# Antibody variants against a Parabacteroides DUF3791 protein

The target is a DUF3791 domain-containing protein from Parabacteroides, and the sequence used here may be a single domain of it.

Target sequence: MTLEEKKMEFVVFCIENVAEQLNELPENIYSRLNNLGLIDDLLFDCYEVLHTQSKQHITEDIILALKNREKGEISQ

Its site is mostly helical. A hydrophobic patch, including Leu42, Cys46, Val49 and Leu50, adjoins an acidic stretch in which Asp40, Asp41 and Asp45 accompany Phe44. Leu3, Glu4 and Lys7 contribute from one end of the chain, and Arg69 from the other.

The binder is an antibody Fv. Its residues are marked heavy or light and numbered sequentially along each chain.

Starting design: VH: QVQLVQSGAEVKKPGASVKVSCKAFGYTFDLVIMHWVRQAPGQGLEWVGWIWPFARETRYAQKFQGRVTMTRDTSISTAYMELSRLRSDDTAVYYCARRSFGPNLPRYSWGQGTMVTVSS VL: DIQMTQSPSSVSASVGDRVTIACQASQYVLNRLNWYQQRPGKAPQLLIYKASNLQSGVPSRFSGSGSGTDFTLTINSLQPEDFATYYCQQGFSLPLTFGGGTKLEIK

Predicted complex (target, then binder):
């Protein structure tokens, strides 16, 4: 599997785990992350750091980033 | 608008250690990566490593492995790079560069640089 | 490691000229190619990210193109403030690596 393919697989893994933990549809999680620029710039580009972490830590970090960014955009 | 202010120039002898700080001002909370990049006099740019706040993880270029430590103190918005067992070829300007995520944020902000001179 | 080869190493040009700088990666980097400008005595500043996207505040006379291994930075209608050194940098695979730089000098 190429590095690009591993990065794409990791993106899907993250979306599915966040969706499961938040009890939301994966499509909603994708849309929210994508609107904040977090799919390509965070999940794809930071794969080499993020994929070495536990599933729970990755999922919690993404959820925190999502909530903080959505709160920050509103409070502007 | 994030401003990064680095600690002042250092002169060190071979075998010593140096710790450079990089403080962010105008910082909004959030997920950021701090890179460290160096530039020897008259030379190009060289990536030293990066530190990730939430993952609590660092990655270093292989040539620095075992000699560099990167840390953060989020309570004062400051990142640190410590380089040990200094050699004359470690003489360089050391830059911090902050990678931000999001559609309305600058993608990168650079510190002013810290000159580290290693001479006997 | 992915080696980045920049050419030319230096170029002399006049205000108003068009300048093109090339960058070649030793391995595939998708579009994860950044361009930086460094003025004498200053830190680098991001110009272009993901091969062709202008960083906010960068003049439209700068443009980038390419994908995979071959990339180009173009400066149209060169201005006095553009005399600097330019670096490409791949962001696809660790370690992050830079080209050797291209010094742009006023003629």
């Amino acid at each position: 599997m190429t590095l690009e393919e591993k990065k794409m697989e990791f993106v899907v893994f993250c979306i599915e785990n966040v969706a499961e933990q938040l009890n939301e549809l994966p499509e909603n999680i994708y849309s929210r992350l994508n609107n904040l620029g977090l799919i390509d710039d965070l999940l794809f580009d930071c794969y080499e750091v993020l994929h070495t972490q536990s599933k729970q830590h990755i999922t919690e970090d993404i959820i925190l980033a999502l909530k903080n960014r959505e709160k920050g955009e509103i409070s502007q | 608008q994030v401003q990064l202010v680095q600690s002042g120039a250092e002169v060190k002898k071979p075998g010593a250690s140096v710790k450079v700080s990089c403080k962010a001002f105008g910082y909004t909370f959030d997920l950021v990566i701090m890179h460290w990049v160096r530039q020897a006099p008259g030379q190009g740019l060289e990536w030293v490593g990066w530190i990730w706040p939430f993952a609590r993880e660092t990655r270093y270029a292989q040539k620095f492995q075992g000699r560099v430590t990167m840390t953060r103190d989020t309570s004062i918005s400051t990142a640190y790079m410590e380089l040990s067992r200094l050699r004359s070829d470690d003489t360089a300007v050391y830059y911090c560069a902050r990678r931000s995520f999001g559609p309305n944020l600058p993608r990168y902000s650079w510190g002013q640089g810290t000159m580290v001179t290693v001479s006997s | 490691d992915i080696q980045m080869t920049q050419s030319p190493s230096s170029v002399s040009a006049s205000v108003g000229d068009r300048v093109t700088i090339a960058c070649q990666a030793s391995q595939y980097v998708l579009n994860r190619l950044n361009w930086y400008q460094q003025r004498p005595g200053k830190a680098p500043q991001l110009l272009i990210y993901k091969a062709s996207n202008l960083q906010s505040g960068v003049p439209s006379r700068f443009s980038g193109s390419g994908s995979g291994t071959d990339f180009t930075l173009t400066i149209n209608s060169l201005q006095p403030e553009d005399f600097a050194t330019y670096y490409c940098q791949q962001g696809f695979s660790l370690p992050l690596t830079f080209g050797g730089g291209t010094k742009l000098e006023i003629k």

All structures here are computed, and every statement about binding rests on a prediction rather than a measurement. Each mutant is made from, and compared with, the parent sequence, meaning the best design up to that point.

## 1. Heavy Asp30 to Tyr

Changing heavy Asp30 to Tyr is expected to reduce affinity sharply. In the parent sequence, this CDR-H1 aspartate lies against target Arg69 and forms a salt bridge with it. Tyrosine removes the charge and adds bulk, and either could be responsible. The mutant cannot be placed reliably on the target, so its own contacts are unknown.

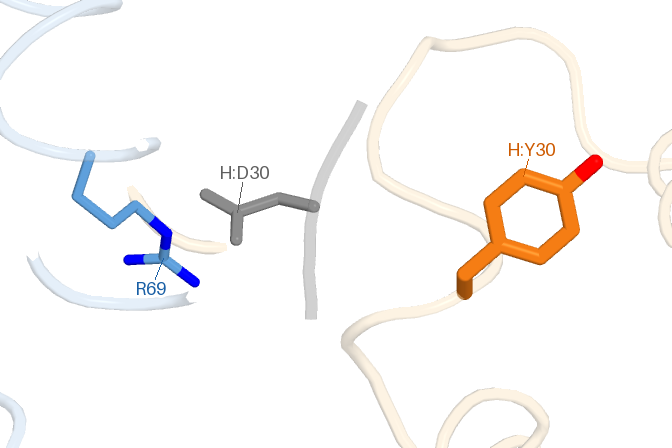
Heavy Asp30 to Tyr, overlaid on the parent pose near target Arg69, with the old side chain gray, the new one orange and the target blue. Dashes in these pictures mark polar contacts in a single prediction; only those that persist from model to model count as bonds in the text.

## 2. Heavy Asp30 to Thr, Pro103 to Lys and Leu105 to Ser; light Ser93 to Glu

Together, these mutations are expected to reduce affinity greatly, and no dependable complex emerges. Threonine cannot keep the salt bridge from heavy Asp30 to target Arg69, while lysine puts a charge where heavy Pro103 rests on the nonpolar target Leu36. Heavy Leu105 and light Ser93 only graze the target in the parent sequence. The first two mutations are thus the likelier causes, though neither is isolated.

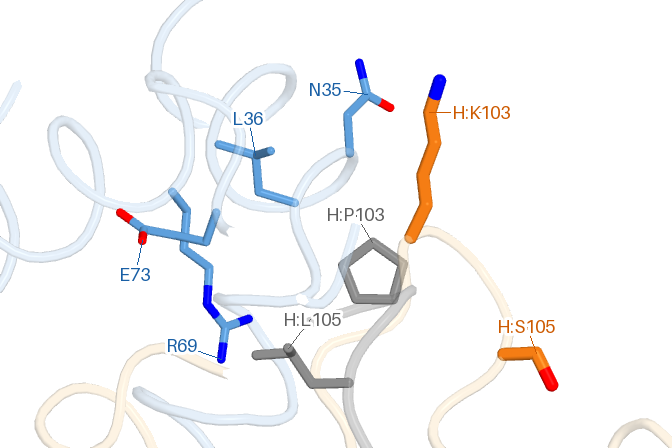
Heavy Pro103 to Lys and Leu105 to Ser, with target Asn35, Leu36, Arg69 and Glu73.

## 3. Heavy Arg107 to His

A large reduction in affinity is expected from heavy Arg107 to His. The CDR-H3 arginine pairs with target Asp41. Histidine is shorter and mostly uncharged at neutral pH, so it probably cannot sustain that salt bridge, although the mutant's placement is too uncertain to show this.

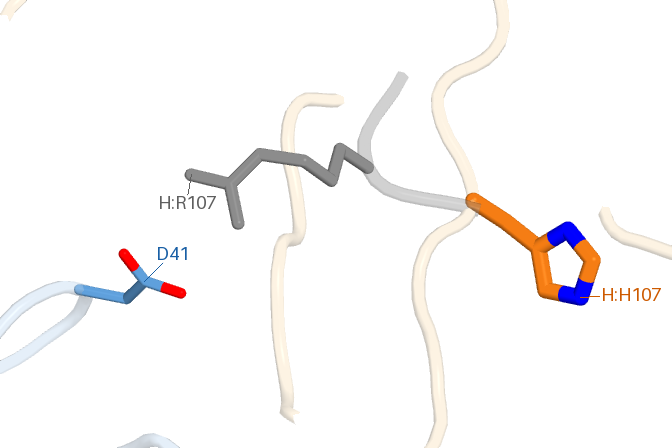
Heavy Arg107 to His, overlaid on the parent pose beside target Asp41.

## 4. Heavy Gly102 to Asp

Heavy Gly102 to Asp is expected to enhance affinity. The CDR-H3 glycine only brushes target Leu36 and Arg69, whereas aspartate settles against Arg69 in a salt bridge, a plausible source of the gain.

Other contacts shift too. Heavy Phe54 moves from target Leu64 to Leu50, and heavy Ala55 gains a backbone hydrogen bond to target Gln53. Hydrogen bonds from heavy Leu31 to target Arg69 and from heavy Arg59 to target Glu48 disappear. This mutant becomes the parent sequence.

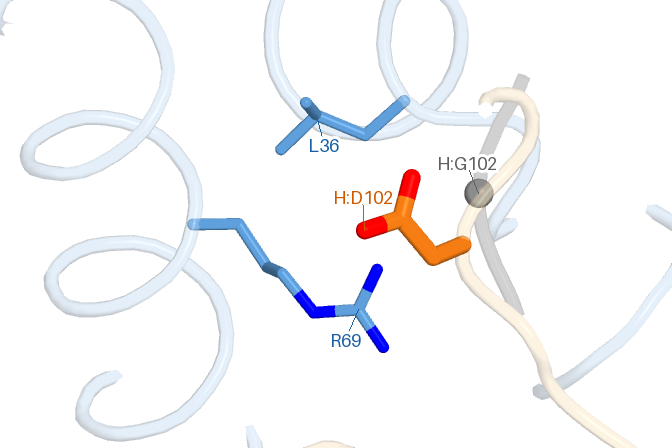
Heavy Gly102 to Asp, with target Leu36 and Arg69.

## 5. Heavy Leu31 to Ser, Ala55 to Thr and Pro103 to Glu; light Phe92 to Gly

This combination is expected to reduce affinity severely, and it gives no trustworthy bound structure. In the parent sequence, light Phe92 of CDR-L3 lies across target Leu3, Glu4 and Lys7, a surface glycine has no side chain to cover. Heavy Leu31 and Pro103, which meet target Ala65 and Leu36 respectively, both become polar. Heavy Ala55 bonds through its backbone, as threonine could in principle. Lost nonpolar packing is a reasonable explanation, but no single mutation can be blamed.

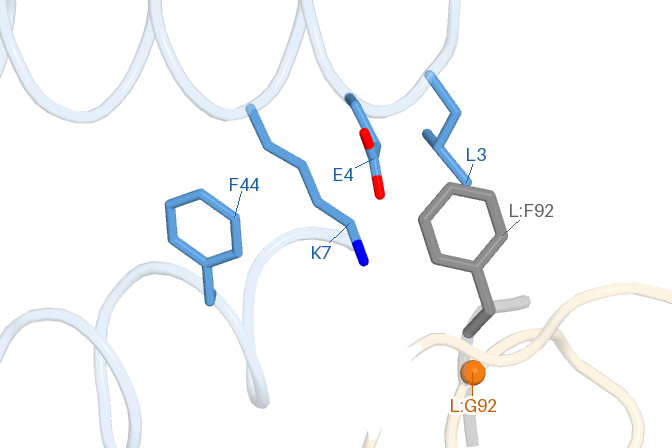
Light Phe92 to Gly, with target Leu3, Glu4, Lys7 and Phe44.

## 6. Heavy Glu57 to Arg, Phe101 to Leu and Arg107 to His; light Tyr28 to Gly

Affinity is expected to fall steeply with these mutations, and only the parent's contacts can be interpreted. The charge reverses at heavy Glu57, which touches target Val49 and hydrogen-bonds to Gln53. Heavy Phe101 gives up its ring beside target Asp41, Leu42 and Cys46, and light Tyr28 loses the side chain that bonds to target Glu4. Heavy Arg107 to His is very damaging alone in mutant 3, so it may suffice to explain this result.

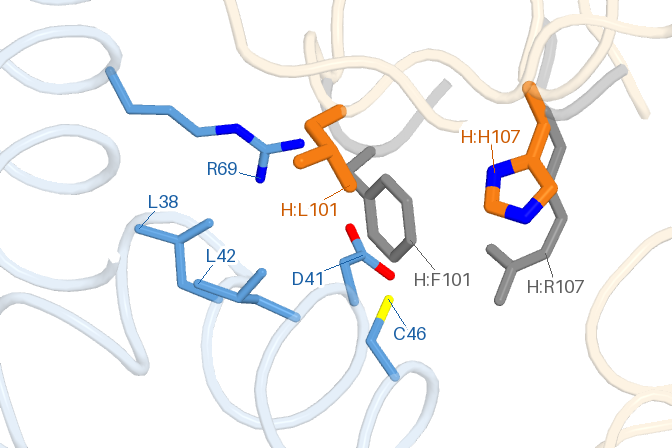
Heavy Phe101 to Leu and Arg107 to His, with target Leu38, Asp41, Leu42, Cys46 and Arg69.

## 7. Light Phe92 to Lys

On its own, light Phe92 to Lys is expected to reduce affinity greatly. No reliable arrangement is found for the mutant. The parent's ring offers a broad nonpolar face to target Leu3, Glu4 and Lys7. Lysine probably covers that surface poorly, and although it might pair with Glu4, it also brings a positive charge close to Lys7.

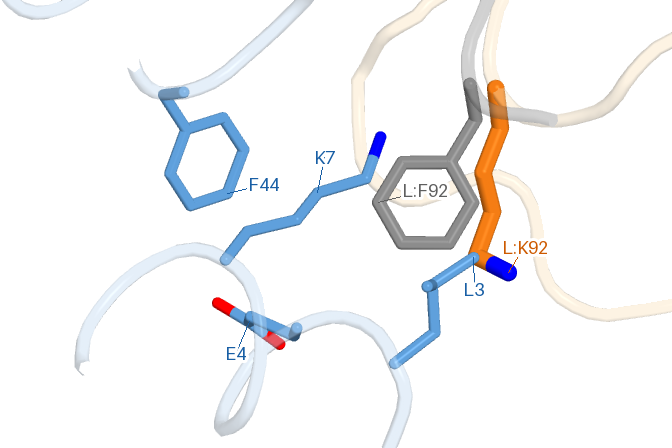
Light Phe92 to Lys, overlaid on the parent pose among target Leu3, Glu4, Lys7 and Phe44.

## 8. Heavy Phe29 to Asp

Enhanced affinity is expected from heavy Phe29 to Asp. The CDR-H1 phenylalanine has no lasting contact with the target, but aspartate forms a salt bridge with target Arg69. Heavy Asp102 meanwhile loses its hold on that arginine, so the bridge effectively changes hands.

The benefit may partly lie elsewhere: heavy Asp30 gains a hydrogen bond to target Asn68, light Phe92 reaches target Phe44, and heavy Phe54 trades target Leu50 for Ala65. The parent sequence now carries heavy Asp29 and Asp102.

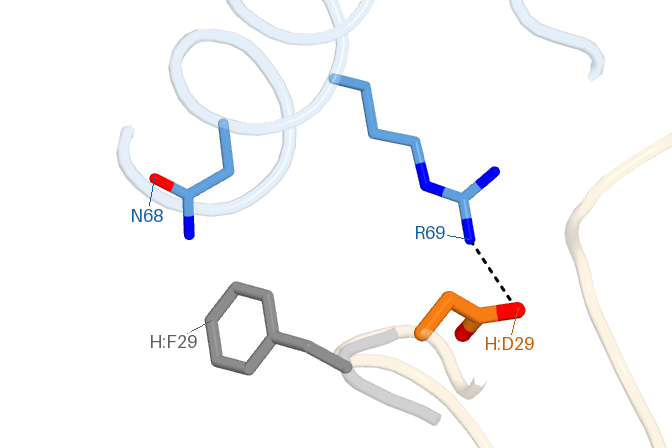
Heavy Phe29 to Asp, with target Asn68 and Arg69.

## 9. Light Arg32 to Val

Light Arg32 to Val is expected to reduce affinity drastically. This CDR-L1 arginine suits the acidic stretch, bridging to target Asp40 and Asp45 while leaning on Phe44. Valine has neither the charge nor the reach, which likely explains why no convincing complex is predicted.

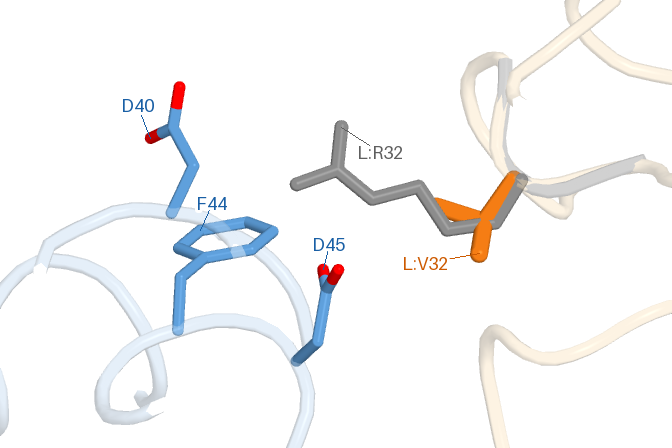
Light Arg32 to Val, with target Asp40, Phe44 and Asp45.

## 10. Heavy Trp52 to Phe, Pro53 to Asp and Arg59 to Val; light Leu33 to Val

As a group, these mutations are expected to enhance affinity. In CDR-H2, heavy Trp52 covers target Leu42, Cys46, Val49 and Leu50, while the smaller phenylalanine keeps only Leu42 and Cys46. Heavy Val59 scarcely reaches target Val49, where the arginine rests. Neither heavy position 53 nor light position 33 has a steady target contact before or after.

Nearby, heavy Leu31 and Phe54 gain contact with target Leu42, and Phe54 returns from target Ala65 to Leu50, though heavy Asp30 loses its bond to target Asn68. The smaller ring may let its neighbors fit the hydrophobic patch better, but its contribution is not isolated. All four mutations enter the parent sequence.

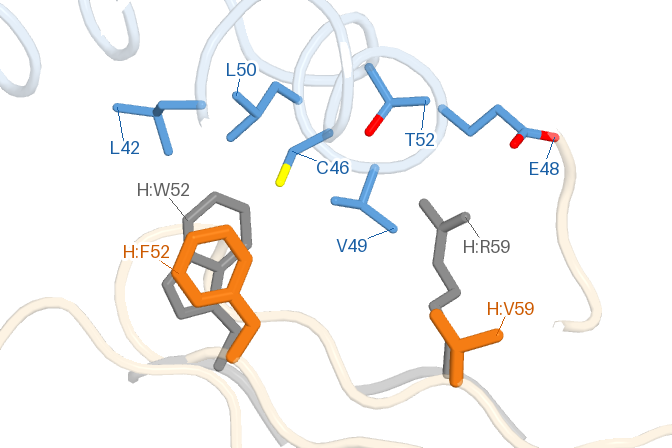
Heavy Trp52 to Phe and Arg59 to Val, with target Leu42, Cys46, Glu48, Val49, Leu50 and Thr52.

## 11. Light Phe92 to Thr

Mutating light Phe92 to Thr is expected to reduce affinity. The backbone hydrogen bond to target Lys7 survives, but packing against Leu3, Glu4, Lys7 and Phe44 is gone, and light Tyr28 lets go of target Glu4. New contacts, such as light Leu30 with that glutamate, apparently do not compensate. Taken with mutant 7, this suggests that the large nonpolar side chain matters.

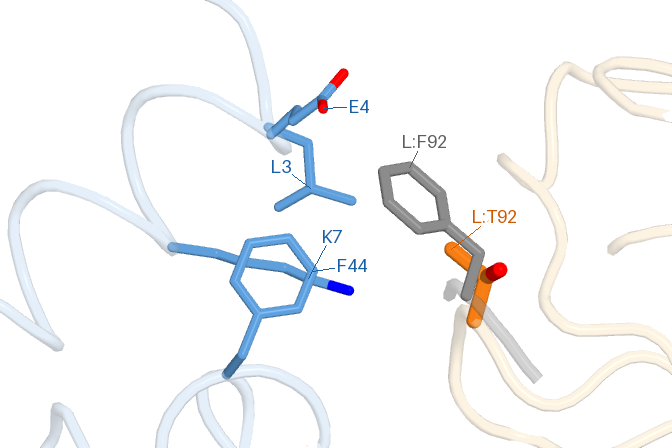
Light Phe92 to Thr, with target Leu3, Glu4, Lys7 and Phe44.

## 12. Heavy Asp53 to Pro

Reverting heavy Asp53 to Pro is expected to leave affinity about the same. Neither residue engages the target consistently. Heavy Phe52 picks up target Val49, while light Phe92 slips off target Phe44. The aspartate therefore seems unnecessary for the gain in mutant 10, though it stays in the parent sequence.

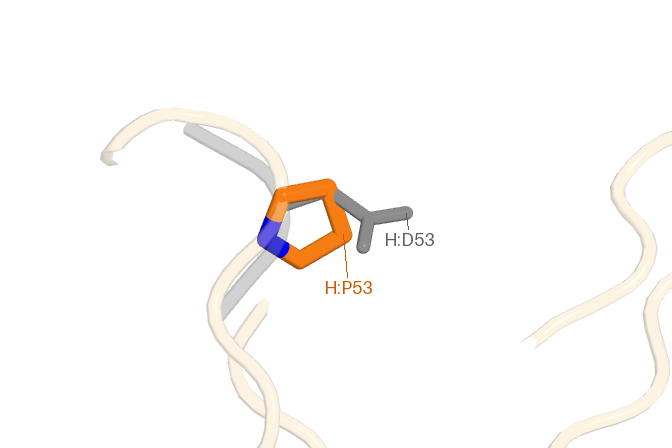
Heavy Asp53 to Pro, with no target residue near enough to draw.

## 13. Heavy Leu31 to Pro and Phe52 to Met; light Arg32 to His and Ser93 to Ala

This set is expected to reduce affinity by a wide margin. Light His32 still meets target Phe44, but offers only a hydrogen bond to Asp45 in place of arginine's salt bridges to Asp40 and Asp45. Heavy Pro31 loses target Leu42 and only skims Arg69, while heavy Met52 keeps target Cys46 and exchanges Leu42 for Leu50. Light position 93 remains peripheral.

Weaker charge pairing and poorer coverage of target Leu42 may both contribute, despite a new salt bridge from light Lys50 to target Asp45.

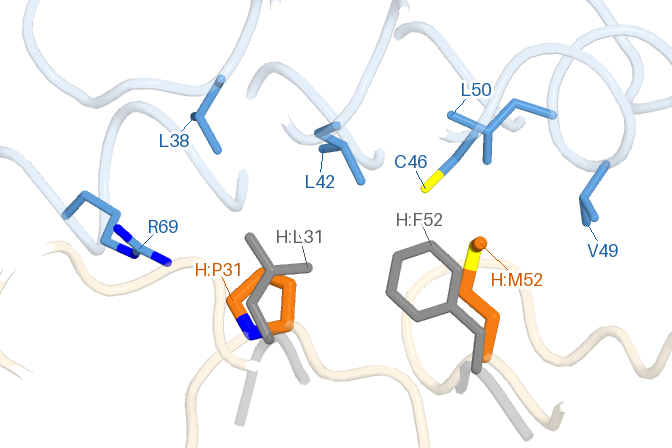
Heavy Phe52 to Met and Leu31 to Pro, with target Leu38, Leu42, Cys46, Val49, Leu50 and Arg69.

## 14. Heavy Asp102 to Tyr

Little change in affinity is expected from heavy Asp102 to Tyr. The aspartate now has only marginal contact with target Arg69. Tyrosine lies against that arginine, heavy Asp30 gains a salt bridge to it, and heavy Leu31 loses target Leu42. A charge that helps in mutant 4 thus appears dispensable once heavy Asp29 is present. The parent sequence retains Asp102.

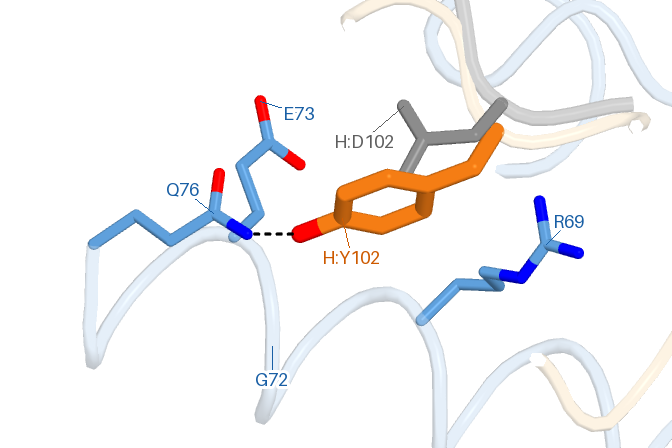
Heavy Asp102 to Tyr, with target Arg69, Gly72, Glu73 and Gln76.

## 15. Light Ser93 to Glu

With light Ser93 to Glu, affinity is expected to hold roughly steady. Serine sits at the fringe, near target Leu3 and Glu48, and glutamate adds contact with Leu3 without evident benefit. It is not carried forward. This tolerance suggests that the heavy chain mutations account for mutant 2, although the parent sequence differs.

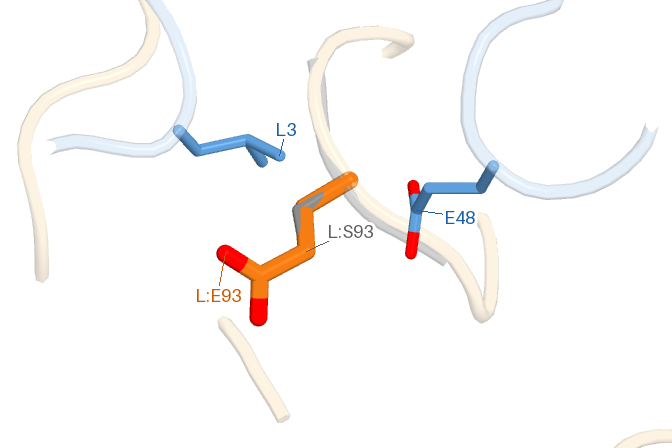
Light Ser93 to Glu, with target Leu3 and Glu48.

## 16. Heavy Phe101 to Lys

Heavy Phe101 to Lys is expected to reduce affinity. The CDR-H3 phenylalanine sits against target Asp41, Leu42 and Cys46 and makes a backbone hydrogen bond to Arg69. Lysine manages only glancing contacts and forms no salt bridge with Asp41. Despite the nearby acid, this position seems to call for hydrophobic bulk.

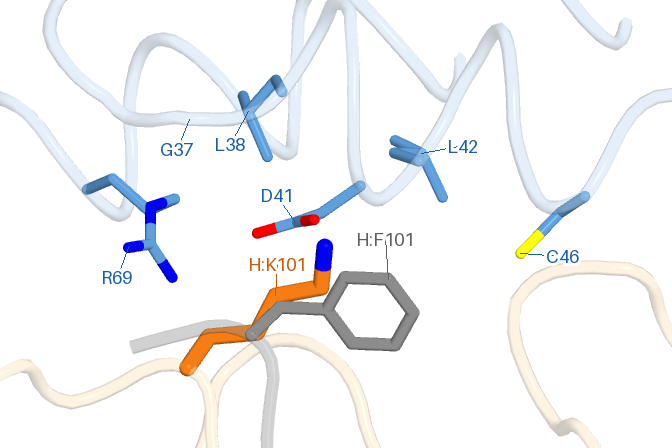
Heavy Phe101 to Lys, with target Gly37, Leu38, Asp41, Leu42, Cys46 and Arg69.

## 17. Heavy Arg107 to Tyr; light Tyr28 to Asp, Leu30 to Asp and Arg32 to Leu

These mutations are expected to reduce affinity heavily, leaving the bound arrangement unresolved. They remove arginines that pair with target Asp40, Asp41 and Asp45. They also add acids where light Tyr28 meets target Glu4 and light Leu30 meets target Phe44. Lost attraction and new repulsion probably combine, but their shares cannot be separated.

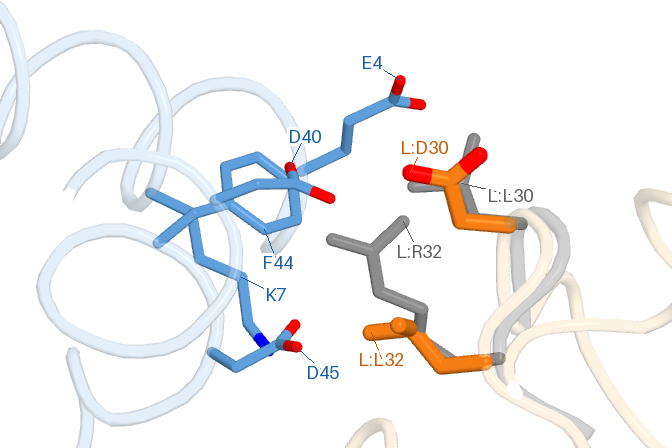
Light Arg32 to Leu and Leu30 to Asp, overlaid on the parent pose with target Glu4, Lys7, Asp40, Phe44 and Asp45.

## What this target wants from a binder

The best design overall is mutant 10, whose predicted affinity is far above that of the start. It carries heavy Phe29 to Asp, Trp52 to Phe, Pro53 to Asp, Arg59 to Val and Gly102 to Asp, with light Leu33 to Val, and its interface is modelled with confidence.

Final design: VH: QVQLVQSGAEVKKPGASVKVSCKAFGYTDDLVIMHWVRQAPGQGLEWVGWIFDFARETVYAQKFQGRVTMTRDTSISTAYMELSRLRSDDTAVYYCARRSFDPNLPRYSWGQGTMVTVSS VL: DIQMTQSPSSVSASVGDRVTIACQASQYVLNRVNWYQQRPGKAPQLLIYKASNLQSGVPSRFSGSGSGTDFTLTINSLQPEDFATYYCQQGFSLPLTFGGGTKLEIK

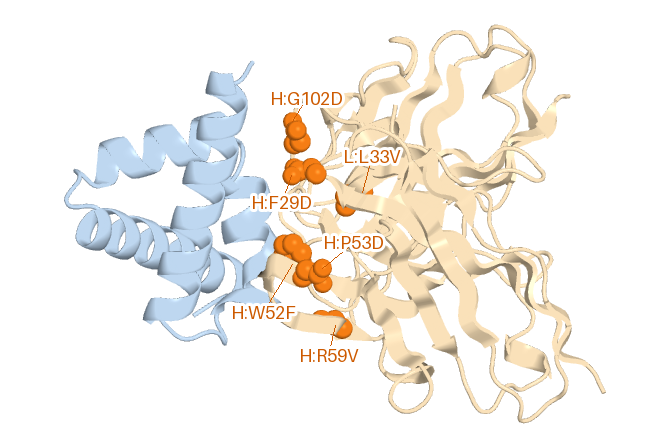
The final complex, with the target pale blue, the binder pale orange and side chains that differ from the start as orange spheres.

The predictions favor long, positive side chains facing target Asp40, Asp41 and Asp45. Single mutations support arginine at heavy 107 and light 32, while heavy Arg99 and light Lys50 make similar salt bridges but are untested. Target Arg69 is best met by an acidic partner, here heavy Asp29, and a further acid at heavy 102 then seems optional.

They also favor aromatic rings at heavy 101, against target Leu42 and Cys46, and at light 92, against target Leu3, Glu4, Lys7 and Phe44. Heavy Leu31, Trp50, Phe52 and Phe54 complete the cover of the hydrophobic patch, though their individual contributions are unresolved. Heavy 53 and light 93 tolerate the single mutations tried.

The changes to avoid, on these predictions, are shortening or neutralizing the arginines at the acidic stretch, replacing the rings at heavy 101 and light 92 with small or charged residues, and removing an acid that pairs with target Arg69 when no other is in place.